Nanobody variants against a HigA2-like protein

The target was a HigA2-like helix-turn-helix domain-containing protein from Xanthomonadaceae. The site was mostly helical, mixing hydrophobic and charged side chains from the N-terminal part of the chain and a short segment further along.

Target sequence: MKTQNIYALFSSDPAEFNKQALKGKLGITLIQLIRANGWNQSAASEHLKVAQPRVSDLMRGKLDRFSIDALMELMFRAGYMFDYEFGFPDGEHAPPRLEMKLKKAML

Starting nanobody: EVKLVESGGGLVQPGGSLRLSCAASGRIRYIIAMGWYRQTPGKQRDLVAGIDAGGSTNYGDSVKGRFTISRDNTKNTVYLQMNSLKPEDTAVYYCAAVLFTVDDVGPNAYWGQGTQVTVSS

Predicted starting complex, target first:
Amino acid sequence: MKTQNIYALFSSDPAEFNKQALKGKLGITLIQLIRANGWNQSAASEHLKVAQPRVSDLMRGKLDRFSIDALMELMFRAGYMFDYEFGFPDGEHAPPRLEMKLKKAML
Amino acid sequence: EVKLVESGGGLVQPGGSLRLSCAASGRIRYIIAMGWYRQTPGKQRDLVAGIDAGGSTNYGDSVKGRFTISRDNTKNTVYLQMNSLKPEDTAVYYCAAVLFTVDDVGPNAYWGQGTQVTVSS
Repeated sequence: MKTQNIYALFSSDPAEFNKQALKGKLGITLIQLIRANGWNQSAASEHLKVAQPRVSDLMRGKLDRFSIDALMELMFRAGYMFDYEFGFPDGEHAPPRLEMKLKKAML
Repeated sequence: EVKLVESGGGLVQPGGSLRLSCAASGRIRYIIAMGWYRQTPGKQRDLVAGIDAGGSTNYGDSVKGRFTISRDNTKNTVYLQMNSLKPEDTAVYYCAAVLFTVDDVGPNAYWGQGTQVTVSS
């Protein structure tokens, strides 16, 4: 028996569910970046230019208090940037592809 | 490790009510959605109700107006209030969740062991 796509079945609006899934991925990534930089919550507050309670919310996964835009801005303040590649795969009828990579910002 | 534990199933007469609970525990970072599926012998699992992190709900057509899903984010718990129960609602009810663990980057799906609901005279 094949596994159902449980993500699509939980939402009356697939776009909203997909937004929540993306927000989850960005939040986890940012938490991992904060840890990779060795920042405690005070240092993270200083580097990200947000109050410590906001850092605490992030580290506890309270992502309902963050927009996707806010999470991306925090990644930029942490010293990262998005690099992406857009194109069409083989064949003119294939759906387009977008691949995004998080890279350390260049000086 | 993530565990989903259902409770509240049982035997009830037609027209009766039951309330199911499902608690998620373990190394959970962020729950995207939780919900309920049900399965009768020889059939695939069908969506009953779901609720996402934004509070949006989704219901199977056969339960709309009779069942209500809700959640308590402080306990990582979802509830299913089942009213006006019919014999056709007899099934094993499975809790399901889509979530990130503290160790994973991408979301994964998790299932409970199921709880029996029987609606019979």

All structures and binding changes described here are computational predictions rather than experimental observations. Numbering is sequential along each chain and follows no antibody scheme. Each mutant was made from, and compared with, the best design up to that point, called the working design.

A33K/T57S ranked level with the start and was not kept. In CDR1, Lys33 rested against target Phe10 as alanine had, and its charge found no partner. Position 57 in CDR2 made no lasting contact as either threonine or serine.

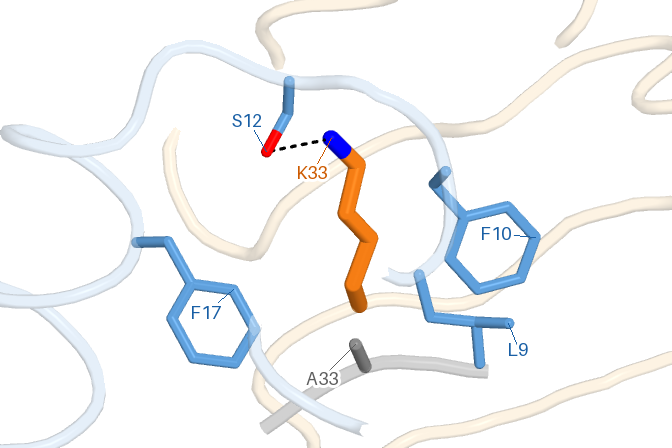
A33K beside target Phe10 and Phe17, with the old side chain gray, the new one orange and target residues blue. These views use one predicted model apiece and draw its polar contacts as dashes; some don't hold up in repeat predictions, and the text doesn't count them.

D52S ranked higher and became the working design. Asp52 in CDR2 had only grazed target Ser11 and Glu16, whereas serine packed against Phe10 and Glu16 and hydrogen-bonded to the latter. The gain probably came from exchanging a carboxylate, which would repel the glutamate, for a hydroxyl that could donate a bond to it.

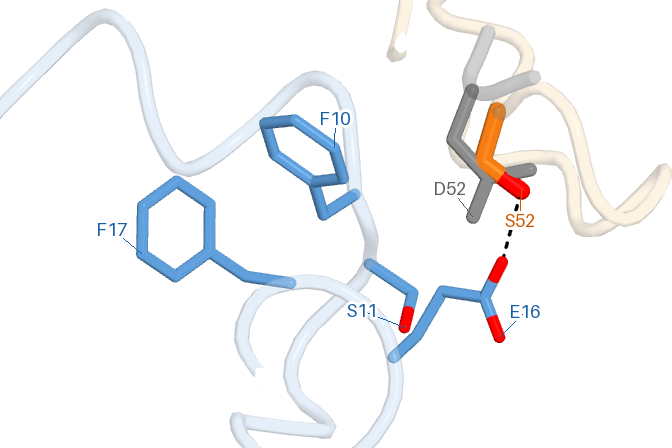
D52S with target Phe10, Ser11 and Glu16.

R29L/Y30W left the ranking about the same and was set aside. In CDR1, Arg29 had lain against target Ile28 and Ile31 and bonded to the Met59 backbone, but sat near the like-charged Arg35. Leucine kept both isoleucine contacts and added target Gly61, shedding the charge and the bond together. Binder Trp30 retained tyrosine's packing against target Gly24 and Leu63 and reached Lys23, but lost the hydrogen bond to Gln20. Gains and losses may have cancelled.

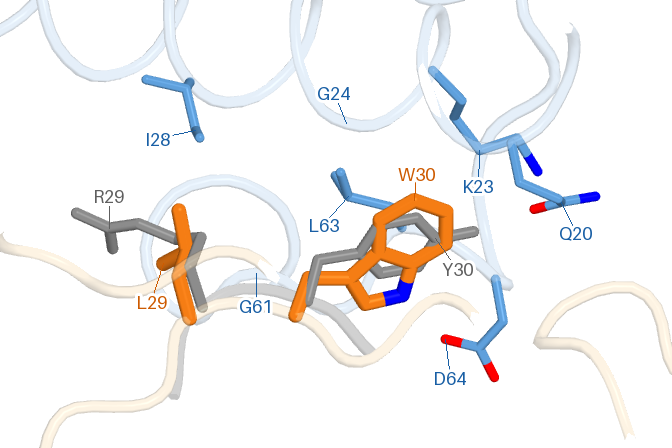
R29L/Y30W among target Gln20, Lys23, Gly24, Ile28, Gly61 and Leu63.

Y30W alone also ranked alongside the working design, so tyrosine stayed. Tryptophan again covered target Gly24 and Leu63 without bonding to Gln20, suggesting that a large ring could do without that bond.

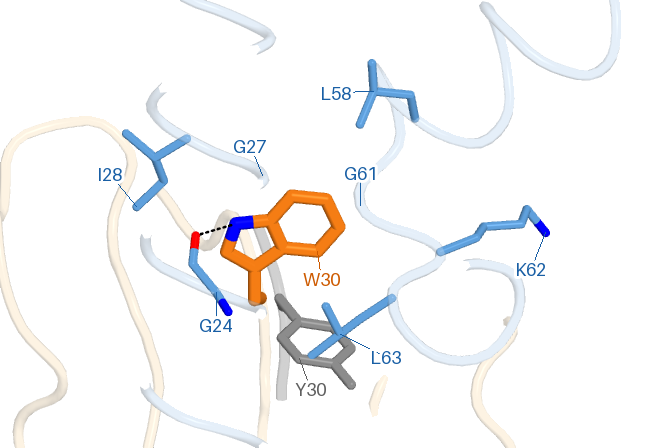
Y30W near target Gly24 and Leu63.

S56G/V105T made no real difference to the rank and was dropped. Glycine removed a CDR2 contact with target Glu16, and threonine ended a faint CDR3 contact with target Lys25. Nearby, binder Asp104 gained packing against target Ile28 and a hydrogen bond to Gln32, perhaps compensating.

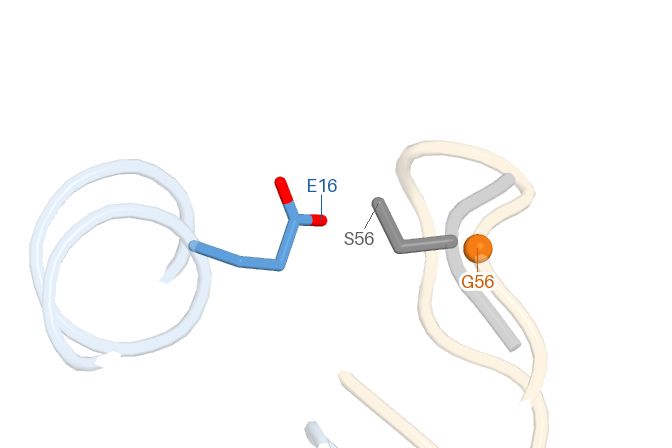
S56G next to target Glu16.

I32G/V98L ranked lower and was discarded. Ile32 in CDR1 had nestled among target Phe10, Phe17, Gln20 and Ala21, while glycine merely brushed Phe10. Binder Ser52 also lost its bond to target Glu16. Leu98 in CDR3 kept valine's contacts with target Ile6 and Phe10 and added Tyr7, so the missing isoleucine was the likelier cause, although neither replacement was tested alone.

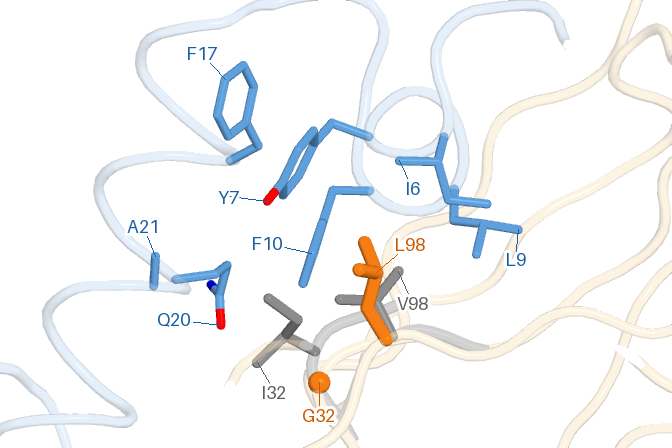
I32G/V98L with target Ile6, Tyr7, Phe10, Phe17, Gln20 and Ala21.

R29F/S52T ranked far higher, and both replacements were carried forward. Binder Phe29 spread across target Gly27, Ile28, Ile31, Gly61 and Leu63, giving up arginine's backbone bond but also its charge near Arg35. Glycines leave room for a flat ring to lie close to the backbone between hydrophobic side chains. Binder Thr52 reproduced serine's contacts, which pointed to phenylalanine as the main contributor without proving it. Since leucine had removed the same charge with no evident benefit, the broader packing probably mattered more.

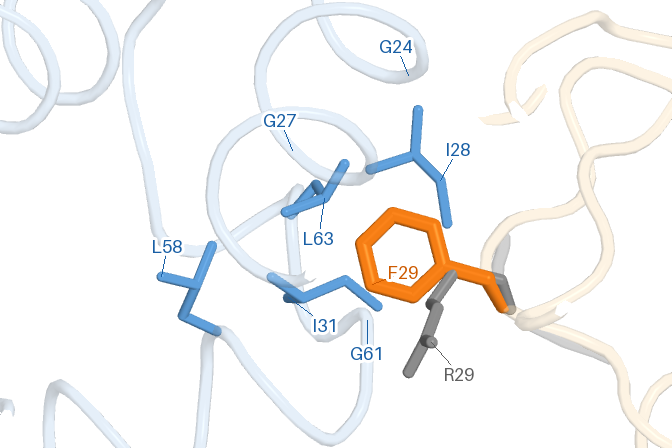
R29F among target Gly27, Ile28, Ile31, Gly61 and Leu63.

N58D/G106D ranked higher again and became the working design. In CDR2, Asp58 hydrogen-bonded to target Ser12, replacing asparagine's bond to the Ala8 backbone. In CDR3, Asp106 formed a salt bridge with target Lys25, which glycine had scarcely reached. That charge pair was a plausible source of the gain, but the replacements came together and other contacts shifted too, including a new bond from binder Tyr37 to the backbone of target Leu9.

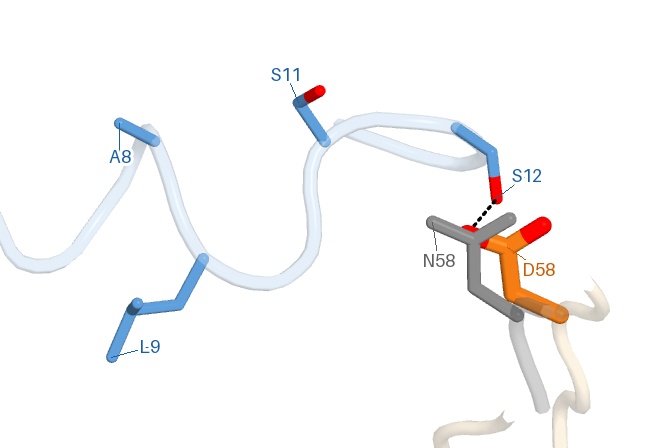
N58D beside target Ala8 and Ser12.

N108Y ranked about equally and was not adopted. Asn108 in CDR3 had skimmed target Thr3 and Ile6. Tyrosine leaned on target Lys2 instead, while packing against Met1 and Ile28 was lost elsewhere.

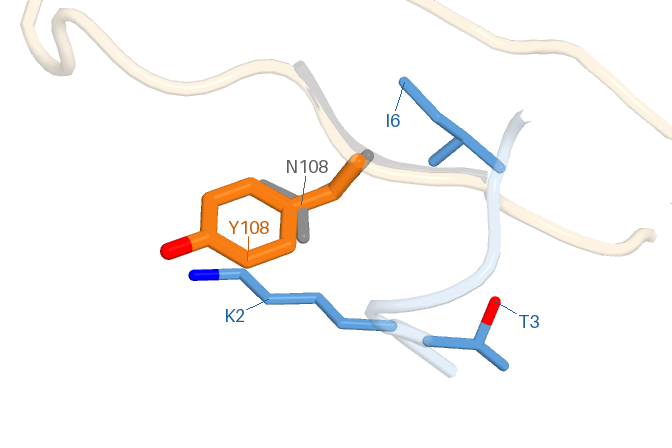
N108Y with target Lys2, Thr3 and Ile6.

With S56I/F100Y the rank held steady, and the working design stood. Binder Ile56 touched target Glu16 as serine had. Tyr100 in CDR3 preserved the ring's contacts with target Gly24, Lys25 and Ile28 and added hydrogen bonds to the backbone of Ala21 and Lys25. These may only have repaid the cost of taking a hydroxyl out of water.

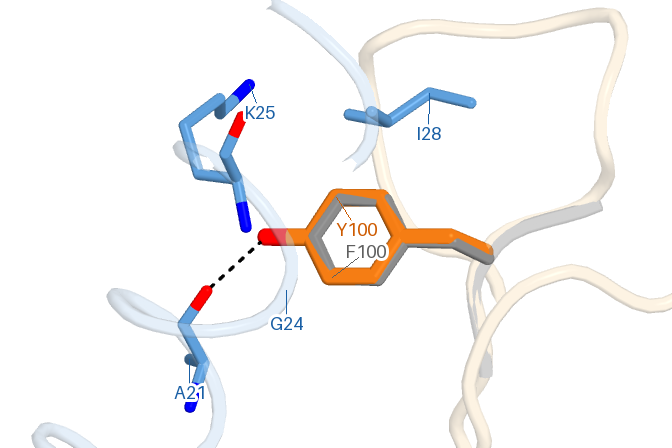
F100Y against target Ala21, Gly24, Lys25 and Ile28.

F29L/I32F ranked far lower and was rejected. Binder Leu29 held on to target Ile28 and Ile31 but no longer reached Gly27, Gly61 or Leu63. Binder Phe32, although larger than isoleucine, lost target Phe17, possibly because the rigid ring fitted poorly. The backbone bonds from binder Val102 to target Gln32 and Arg35 also disappeared. Either replacement could have contributed.

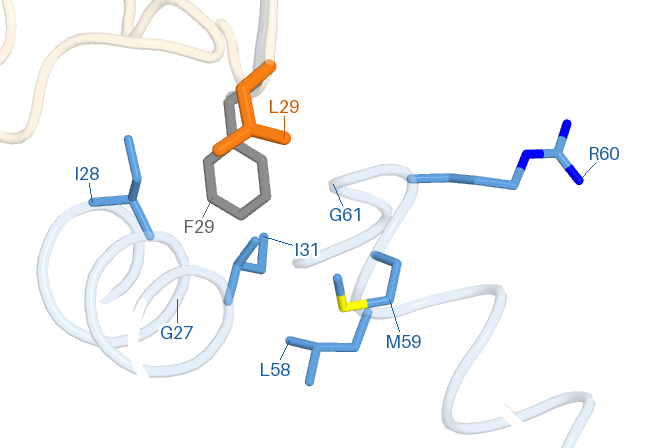
F29L near target Gly27, Ile28, Ile31 and Gly61.

V105Y/P107D ranked much like the working design and was not retained. Binder Tyr105 kept the backbone bond to target Lys25 and moved its packing from Ile28 to Gln32. Binder Asp107 gave up proline's contact with target Ile6. Neither original side chain appeared essential.

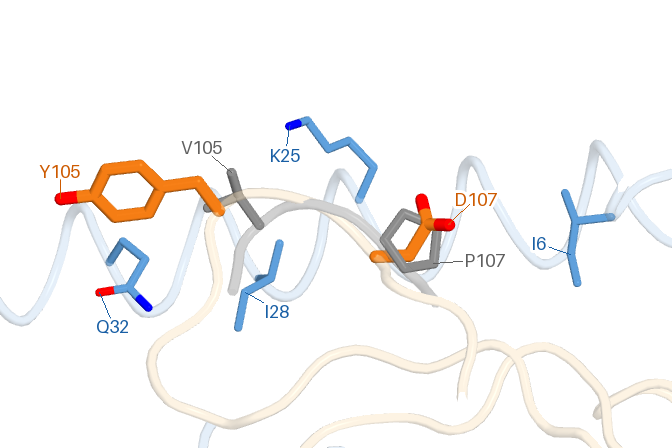
V105Y/P107D with target Ile6, Lys25, Ile28 and Gln32.

Y30S ranked lower, so tyrosine again stayed. Serine was too short to maintain the bond to target Gln20 or the packing against Gly24, and only grazed Gly61 and Leu63. As tryptophan had been tolerated without that bond, the lost ring packing best explained the drop.

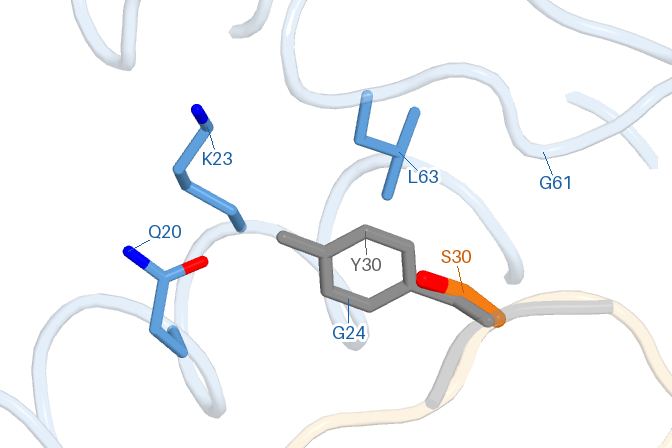
Y30S among target Gln20, Gly24, Gly61 and Leu63.

The I32F/N108A mutant ranked far lower and was abandoned. The nanobody shifted on the target, and neither new residue made a stable contact. Binder Asn108 had been marginal, whereas Ile32 had engaged target Phe17, Gln20 and Ala21. Both mutants containing I32F had fallen steeply, suggesting that this spot could not accommodate the ring, though the replacement was never isolated.

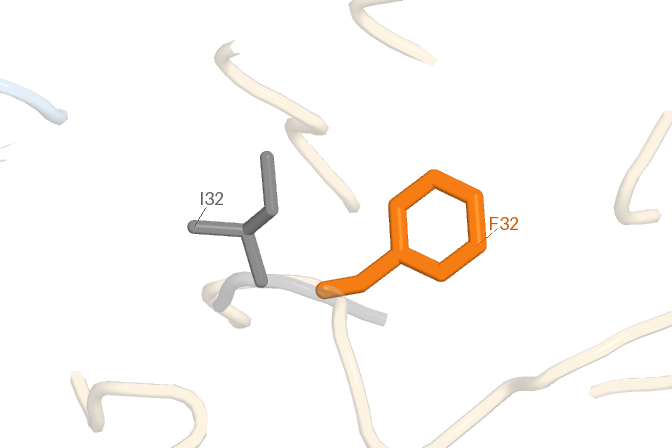
I32F with the old binder laid onto the new pose and no target residue close enough to draw.

N108T ranked neither appreciably higher nor lower and was left out. Threonine brushed target Lys2 and Ile6 as lightly as asparagine had brushed Thr3 and Ile6, consistent with a tolerant position at the edge of the interface.

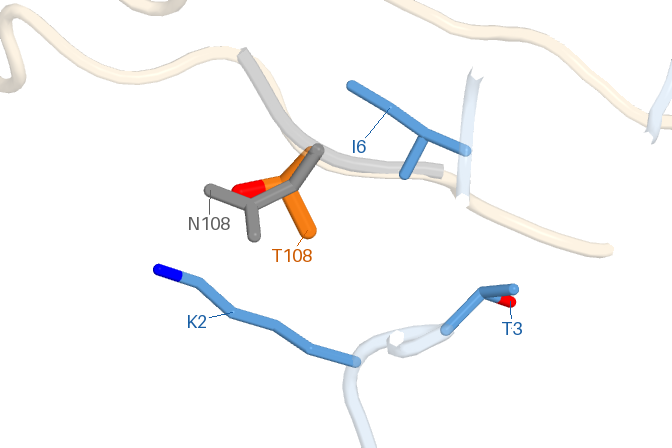
N108T beside target Lys2, Thr3 and Ile6.

F29A/V105S ranked far lower and was not kept. Alanine reduced the ring's broad footprint to faint contacts with target Ile28 and Gly61. Binder Ser105 kept its backbone bond to target Lys25 but lost Ile28, and binder Val102 lost its bonds to target Gln32 and Arg35. Other mutants had tolerated changes at binder position 105, so removing the ring was probably the main cause.

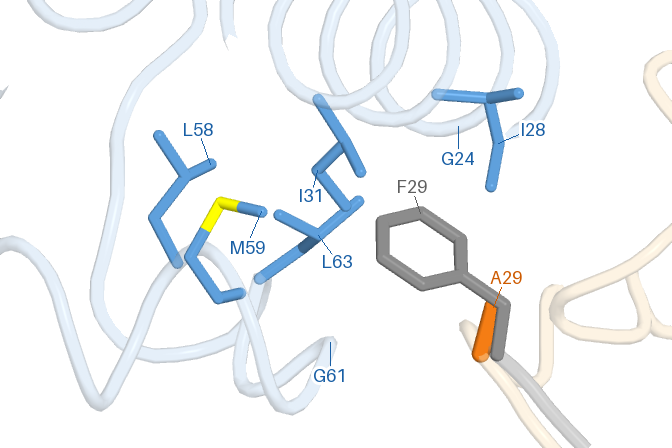
F29A with target Ile28, Ile31, Gly61 and Leu63.

The best design overall was the start plus R29F/D52T/N58D/G106D. It ranked far higher than the starting nanobody, and its interface was predicted with confidence.

Final sequence: EVKLVESGGGLVQPGGSLRLSCAASGRIFYIIAMGWYRQTPGKQRDLVAGITAGGSTDYGDSVKGRFTISRDNTKNTVYLQMNSLKPEDTAVYYCAAVLFTVDDVDPNAYWGQGTQVTVSS

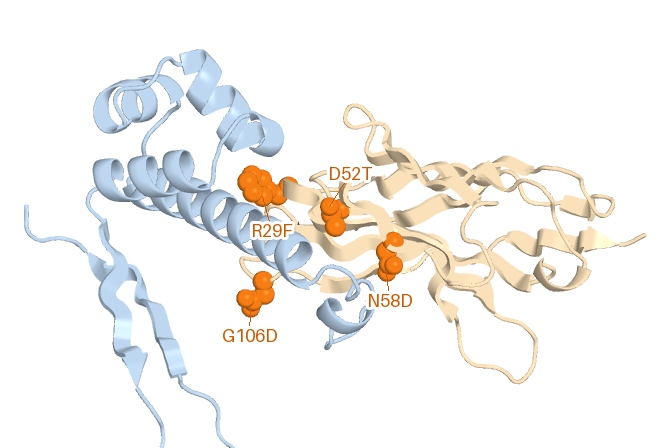
The final complex, with the target pale blue, the binder pale orange and side chains that differ from the start as orange spheres.

The predictions favored a binder anchored by hydrophobic CDR1 side chains: phenylalanine at 29 over the target patch around Ile28 and Ile31, an aromatic ring at 30 against target Gly24 and Leu63, and isoleucine at 32 beside target Phe17 and Ala21. Binder Val98 and Phe100 extended this packing, and tyrosine appeared acceptable at 100. Around that core, they favored a small hydroxyl side chain at 52 for target Glu16 and, as a pair, aspartates at 58 and 106 for target Ser12 and Lys25. The replacements tried at binder positions 33, 56, 57, 105, 107 and 108 brought no predicted benefit. The choices to avoid were small side chains at 29, 30 or 32, leucine or arginine in place of Phe29, phenylalanine at 32, and aspartate at 52 facing the target's glutamate.